# Nanobody design against a Chromatiaceae Sel1 repeat protein

The target is a Sel1 repeat protein from Chromatiaceae.

Target sequence: MPTIHFKTAMAITGFSRATLWRRIKDHPGTSETLGKPKGLRHTRIDLDSALAWAGLMLEDEDRALIPAADAGDAAAQLELGLLFLALTQPECAAHWLHLAAAQEDADAMQWLGKLSARGEGVEQDETKAIEWIKKAAEHGHVIARRQVAELGL

Starting nanobody, numbered sequentially along the chain: EVQLLESGGGLVQPGGSLRLSCAASGRTRRINAMGWFRQAPGKGREFVATIELIYGDPYYGDSVKGRFTISRDNSKNTAYLQMNSLRAEDTAVYYCAALRRGPAYAEAPEGYDYWGQGTQVTVSS

Modelled complex:
Amino acid sequence: MPTIHFKTAMAITGFSRATLWRRIKDHPGTSETLGKPKGLRHTRIDLDSALAWAGLMLEDEDRALIPAADAGDAAAQLELGLLFLALTQPECAAHWLHLAAAQEDADAMQWLGKLSARGEGVEQDETKAIEWIKKAAEHGHVIARRQVAELGL
Amino acid sequence: EVQLLESGGGLVQPGGSLRLSCAASGRTRRINAMGWFRQAPGKGREFVATIELIYGDPYYGDSVKGRFTISRDNSKNTAYLQMNSLRAEDTAVYYCAALRRGPAYAEAPEGYDYWGQGTQVTVSS
Repeated sequence: MPTIHFKTAMAITGFSRATLWRRIKDHPGTSETLGKPKGLRHTRIDLDSALAWAGLMLEDEDRALIPAADAGDAAAQLELGLLFLALTQPECAAHWLHLAAAQEDADAMQWLGKLSARGEGVEQDETKAIEWIKKAAEHGHVIARRQVAELGL
Repeated sequence: EVQLLESGGGLVQPGGSLRLSCAASGRTRRINAMGWFRQAPGKGREFVATIELIYGDPYYGDSVKGRFTISRDNSKNTAYLQMNSLRAEDTAVYYCAALRRGPAYAEAPEGYDYWGQGTQVTVSS
């Protein structure tokens, strides 16, 4: 049964740190902590338990994105972010898109541009939206390069 | 796993209109965009239009801007292409295409993961 980092469990459930600790306390055997001192970076949570707490019913292929994204796979982080957009959970989506963009995923940068322009999961900010599109273009995104050219940026 | 069913083609006079439909079935949460390419005899597939399915942002090829309108109905997993002011050069087989999770759209056929069988549009007087 796969486990995920505590922070990943927060980012797929949308739970606060306090809420997630309360769920762990109330459901013995759903987590393990490796190392000292105990804390977020050392605690792993059972994936299926986290999904159940959030009421997320995912098909196998979509569920498989979560351990891969937790392990740092940028393509999985992009796809997981887009899954959360499709689930109308833009705050969770933004988290995963930022992680993918931090690994220079140009598609994630373009999507963050769309989120910033609309205020979905992040504050609406047209300047930030343009910055994201420019970053995507700088990282070789063909579509973003056309957007930059068309807008005179 | 994702299947695209096209409809709405036919014969029309210049200046006329047609509406194409493309219904997606199967694992439709895997797709971010739906659109059309067209292929005239002896030519490659030309980008016509794509709609990004999450926010509904449309993208058009230069030859159809202002004449064609792409839209979608996510409750039916269906995209529509309203083709107005049709010309003889719009005569082609129109292929619905869908783009897997990733970029918001692409203009090259190689960027699309799923394809319909095509529907003929003929513009003739």

All structures and outcomes here come from computation, and none has been measured in the laboratory.

## CDR1 and the target helices

The first variant is R29->L + E110->S. In the binder's CDR1, R29 only grazes target L58, D62, L83 and L87, while E110 in CDR3 has no consistent contact. Predicted binding is improved, and this variant becomes the parent. L29 settles against target L83, A86 and L87, and S110 makes no lasting contact either. Leucine plausibly suits this nonpolar patch better than a charged arginine, though the paired mutations cannot be credited separately.

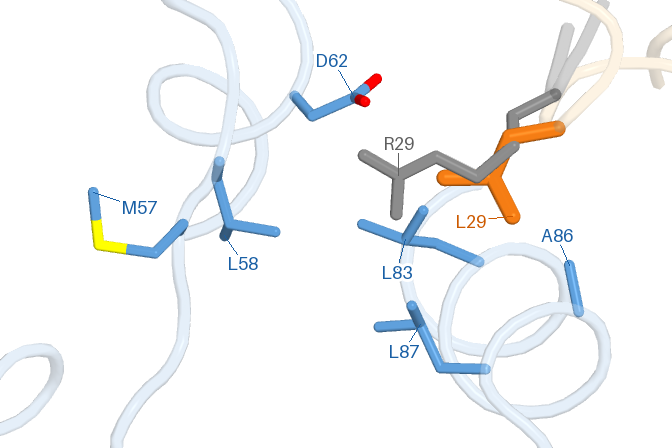
R29->L near target L83, A86 and L87, with the old side chain in gray, the new one in orange and target residues in blue. These views use one predicted model apiece and draw its polar contacts as dashes; a bond that most other predictions lack is treated as absent in the text.

N32->I changes a CDR1 asparagine that lies against target W111. The mutation improves predicted binding and is carried forward. I32 touches the same tryptophan, so the likely gain is a better chemical match: a hydrocarbon can cover the indole ring without burying a polar amide.

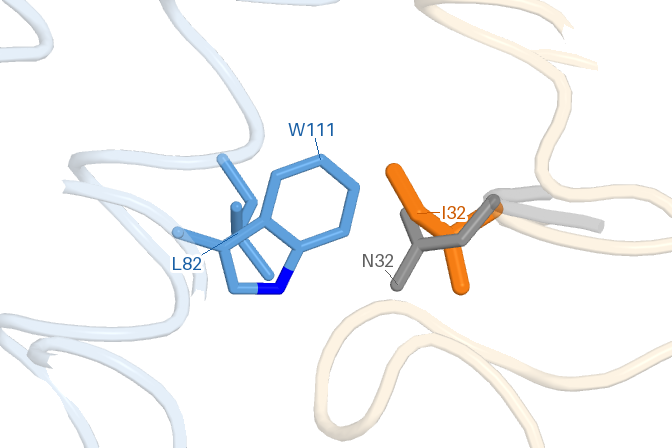
N32->I beside target L82 and W111.

L29->W enlarges the binder residue resting on target L83 and L87. Predicted binding is reduced, so L29 stays. The tryptophan leaves those leucines, lying against target E59 and hydrogen bonding to target D62 instead. It may be too bulky for the patch, and its new contacts apparently do not compensate.

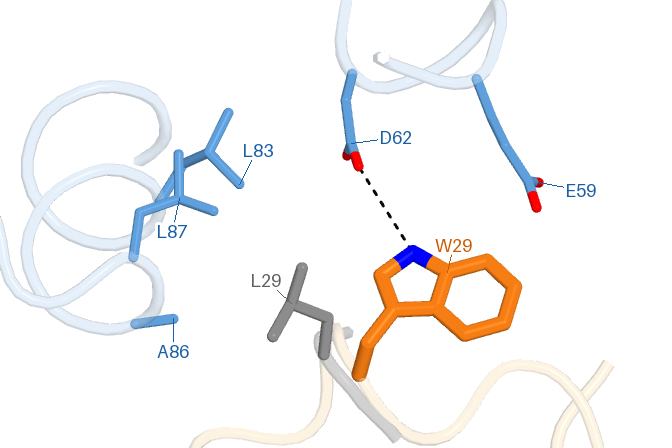
W29 in place of L29, with target E59, D62, L83 and L87.

## Charged contacts and their neighbors

In CDR2, D57->G removes an aspartate that forms salt bridges with target K114 and R118. The result is a large reduction in predicted binding, and the parent is kept. The variant cannot be placed reliably on the target. Losing the negative charge beside these basic residues is a likely cause, although glycine may also loosen the loop.

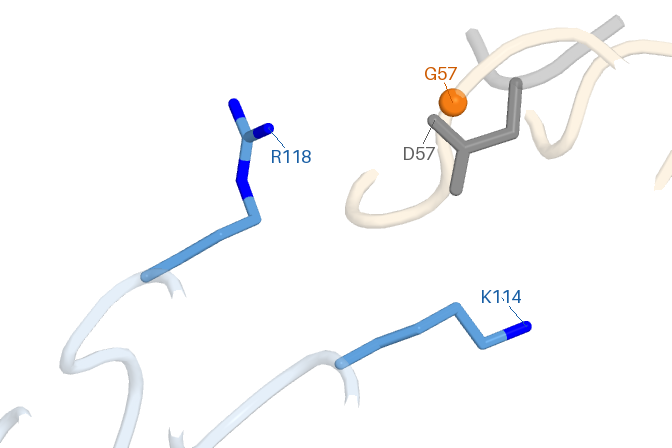
D57->G opposite target K114 and R118.

R100->A shortens a CDR3 arginine that pairs with target E61 and E79. Predicted binding is again reduced, and R100 is retained. Alanine makes no persistent contact, and elsewhere binder Y59 loses its packing against target I143. This acidic part of the target seems to favor a long, positively charged partner.

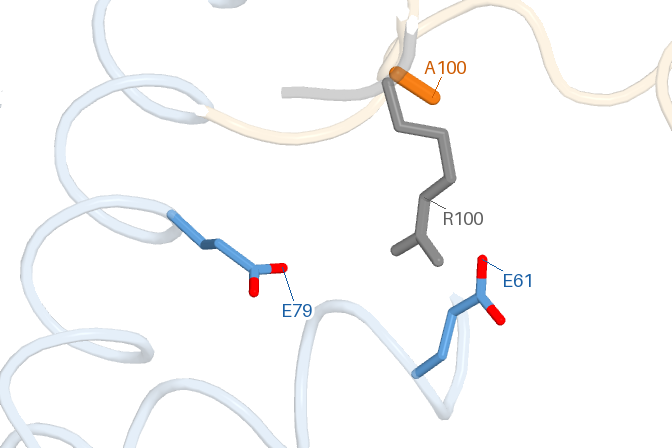
R100->A near target E61 and E79.

R27->Y + Y105->L alters CDR1 and CDR3 together. Binder R27 forms a salt bridge with target E59, while Y105 touches target I143 and hydrogen bonds to R146. With predicted binding essentially unchanged, the parent stands. Y27 lies along target L58, E59 and D62, hydrogen bonding to the E59 backbone and to D62, but L105 only brushes I143. Binder R101 also loses contact with target E79, and binder Y59 its hydrogen bond to K114. Gains and losses may cancel here.

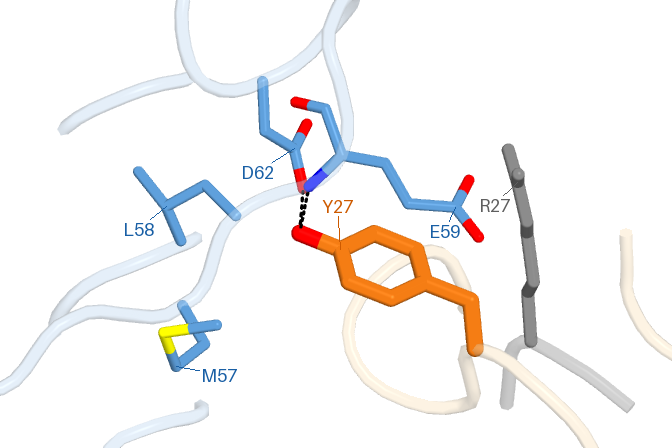
R27->Y with target L58, E59 and D62.

## CDR2 and the surface around target W111

E52->I replaces a binder glutamate that touches target W111 and forms a salt bridge with K114. This reduces predicted binding and is set aside. I52 touches K114 but cannot pair with its charge. Nearby packing also suffers: binder I54 loses target W111, Y55 loses L115, and Y59 loses I143. The glutamate may help hold the whole loop in position.

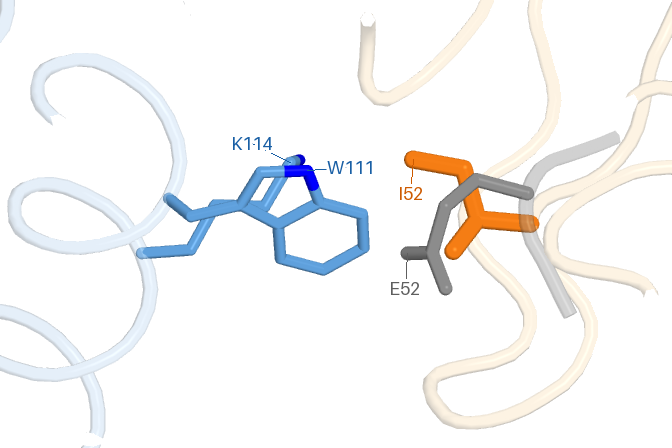
E52->I beside target W111 and K114.

Y55->V + Y59->M exchanges a pair of CDR2 tyrosines. Y55 spreads across target W111, K114, L115, R118 and E120, while Y59 hydrogen bonds to K114 and touches I143. Predicted binding is greatly reduced, and neither mutation is kept. No dependable bound arrangement emerges, so the new contacts are unknown. Losing aromatic surface and hydrogen bonding could explain this, but the blame cannot be divided.

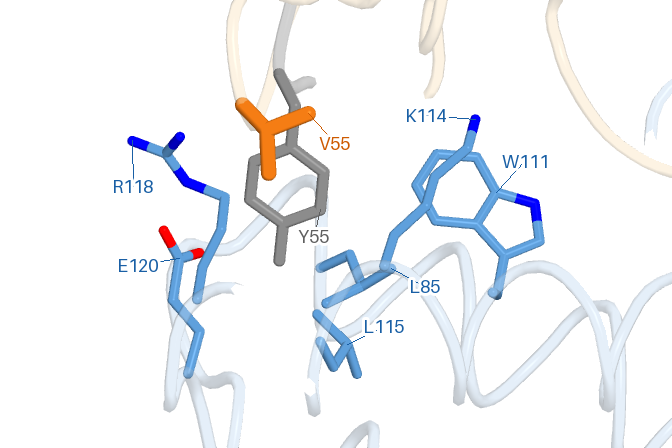
Y55->V among target W111, K114, L115, R118 and E120.

Y55->G removes the side chain from that same stretch of target, W111 through E120, and leaves binder Y59 in place. Here too, predicted binding is sharply reduced and the parent remains. G55 makes only glancing contact with target R118, and Y59 loses its hydrogen bond to K114. A change at position 55 alone can therefore be very costly, probably by leaving this surface uncovered.

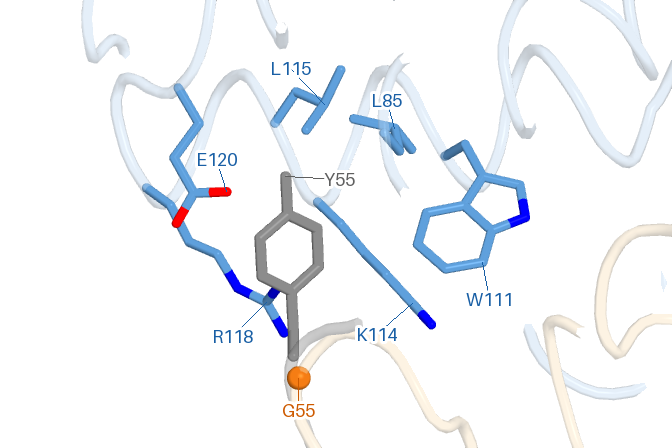
Y55->G with target W111, K114, L115, R118 and E120.

Next door, binder I54 sits against target L85, A86 and W111. The mutation I54->W gives reduced predicted binding and is not adopted. Tryptophan keeps those contacts and adds target L82, so the contacts alone do not explain the loss. Crowding by the larger ring is one possibility.

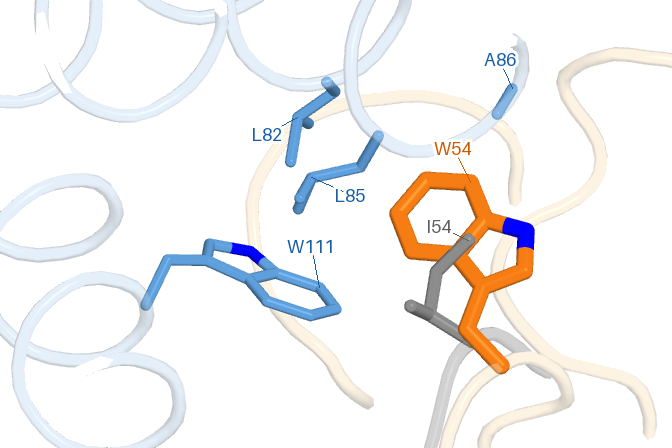
I54->W among target L82, L85, A86 and W111.

Y55->M puts a flexible, nonpolar chain where the binder's tyrosine meets target W111, K114, L115, R118 and E120. Predicted binding is reduced, though less severely than with glycine, and Y55 stays. Methionine preserves most of the packing and forms a backbone hydrogen bond with R118, but it no longer reaches E120. The site may need a polar tip as well as length.

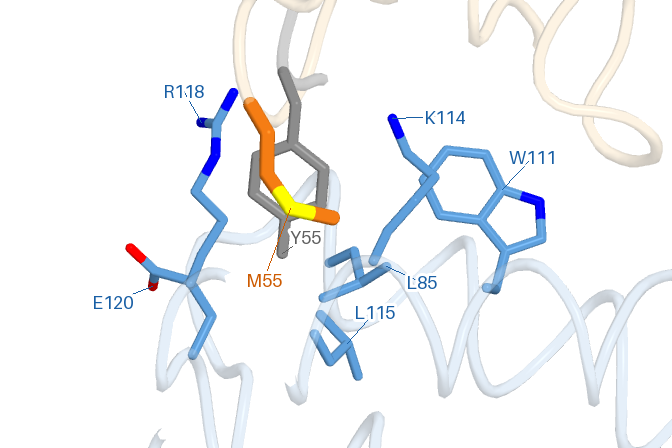
Y55->M facing target W111, K114, L115, R118 and E120.

E52->Q keeps the shape of the binder glutamate that touches target W111 and pairs with K114, but removes its charge. The variant has reduced predicted binding and is dropped. Q52 still touches W111, while the salt bridge disappears and binder Y59 again loses target I143. Together with the isoleucine result, this suggests that the negative charge itself matters at position 52.

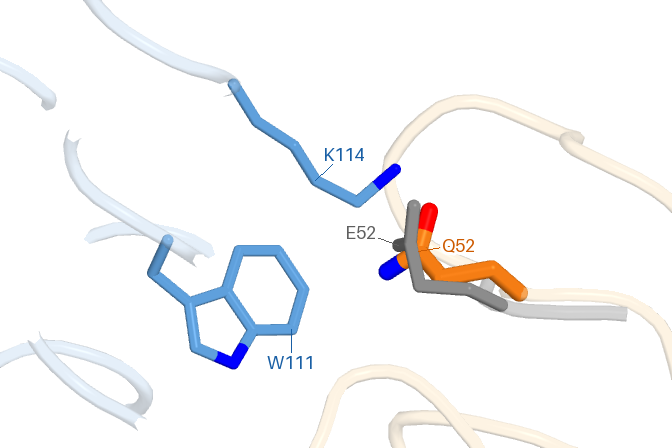
E52->Q next to target W111 and K114.

## The leucine patch and the region around target I143

In L29->Y + Y105->K, the outgoing leucine touches target L83 and L87, and the outgoing tyrosine touches I143 and hydrogen bonds to R146. Predicted binding is about the same, so the parent is retained. Y29 contacts target L83 and D62, hydrogen bonding to the latter, while K105 just skims target V142. Binder R101 gains contact with target L78, and P103 with H141 and I143. These shifts may offset what is lost. Unlike tryptophan, tyrosine at 29 keeps part of the leucine patch, although its own effect is not isolated.

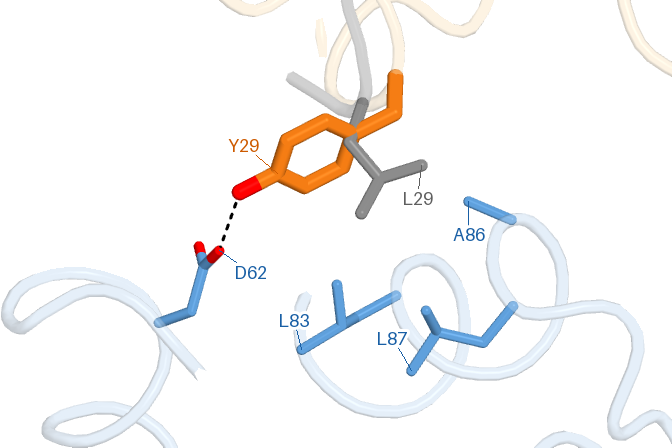
L29->Y with target D62, L83, A86 and L87.

P103->L replaces a CDR3 proline that rests against target D107. Predicted binding is improved, making this the new parent. L103 lies against target I143, and its backbone hydrogen bonds to target D107. Its neighbors engage too: binder A104 forms a backbone hydrogen bond with target H141, A106 meets I143, and E107 meets V142, although binder R30 loses its salt bridge to target E61. Removing proline frees a backbone NH and relaxes the loop's geometry, which probably lets CDR3 fit more closely.

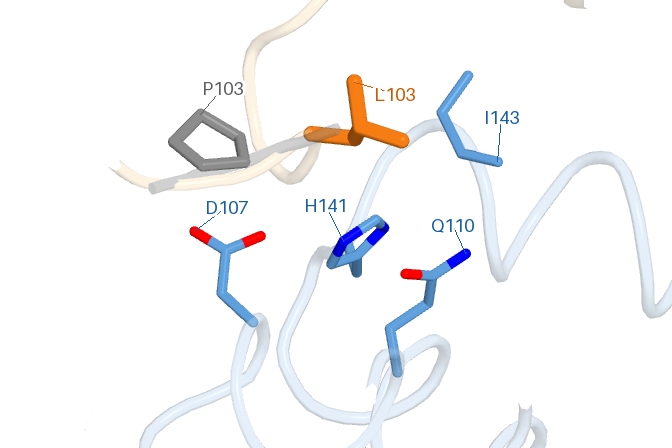
P103->L near target D107, Q110, H141 and I143.

## Polar contacts in CDR2 and CDR3

Y55->Q places an amide where the binder's ring covers target W111, K114, L115, R118 and E120. Predicted binding is effectively unchanged, and the tyrosine is kept. Q55 lies against W111, K114 and R118, hydrogen bonds to K114 and E120, and forms a backbone hydrogen bond with R118. Elsewhere, binder R30 gains target L65 while I32 loses W111. An aromatic ring thus seems dispensable if the replacement offers both reach and a polar tip, which glycine, valine and methionine do not.

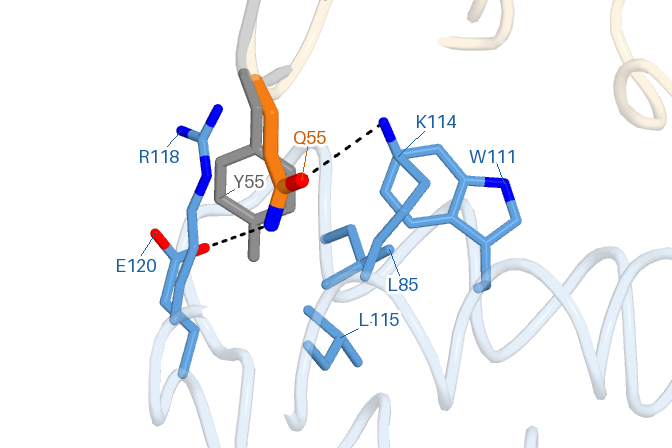
Y55->Q among target W111, K114, L115, R118 and E120.

E107->D shortens a binder glutamate that touches target V142 and R146 and forms a salt bridge with the latter. There is little change in predicted binding, and the parent stands. The aspartate keeps V142 but loses R146, and binder I54 loses target A86. This salt bridge may contribute little, perhaps because water competes for it.

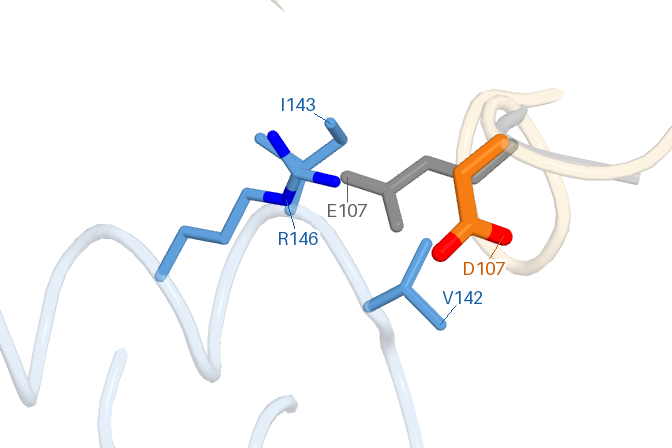
E107->D beside target V142, I143 and R146.

## What this target favors

The best design carries R29->L + N32->I + P103->L + E110->S. Its predicted binding is greatly improved over the start, and its interface is modelled with confidence.

Final nanobody sequence: EVQLLESGGGLVQPGGSLRLSCAASGRTLRIIAMGWFRQAPGKGREFVATIELIYGDPYYGDSVKGRFTISRDNSKNTAYLQMNSLRAEDTAVYYCAALRRGLAYAEAPSGYDYWGQGTQVTVSS

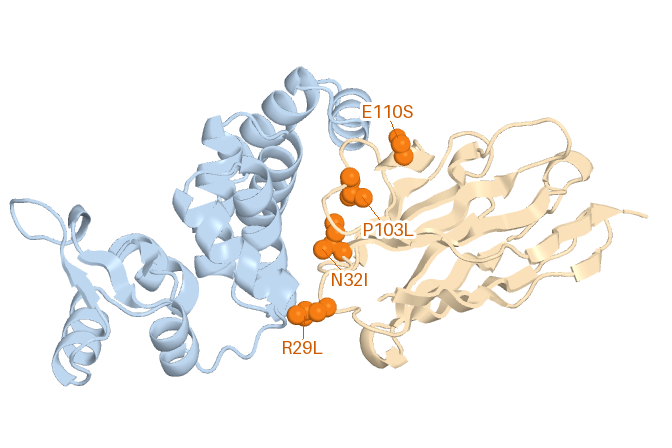
The final complex, with the target in pale blue, the binder in pale orange and side chains that differ from the start as orange spheres.

The predictions favor medium-sized aliphatic residues on the target's nonpolar surfaces: binder L29 on L83 and L87, I32 on L82 and W111, and I54 on L85, A86 and W111. In CDR3, they favor leucine over proline at 103, with the side chain on target I143 and the backbone free to bond with target D107.

Around this packing, they favor complementary charges. Binder E52 and D57 should stay acidic opposite target K114, which D57 engages along with R118, and binder R100 should stay basic opposite target E61. Position 55 appears to need a long side chain with a polar end, such as tyrosine or glutamine. Binder position 107 tolerates a shorter acid, and positions 27 and 105 look permissive, though they were changed only in paired mutations.

The changes that the predictions disfavor are tryptophan at 29 or 54, loss of charge at 52, 57 or 100, and a small or wholly nonpolar residue at 55.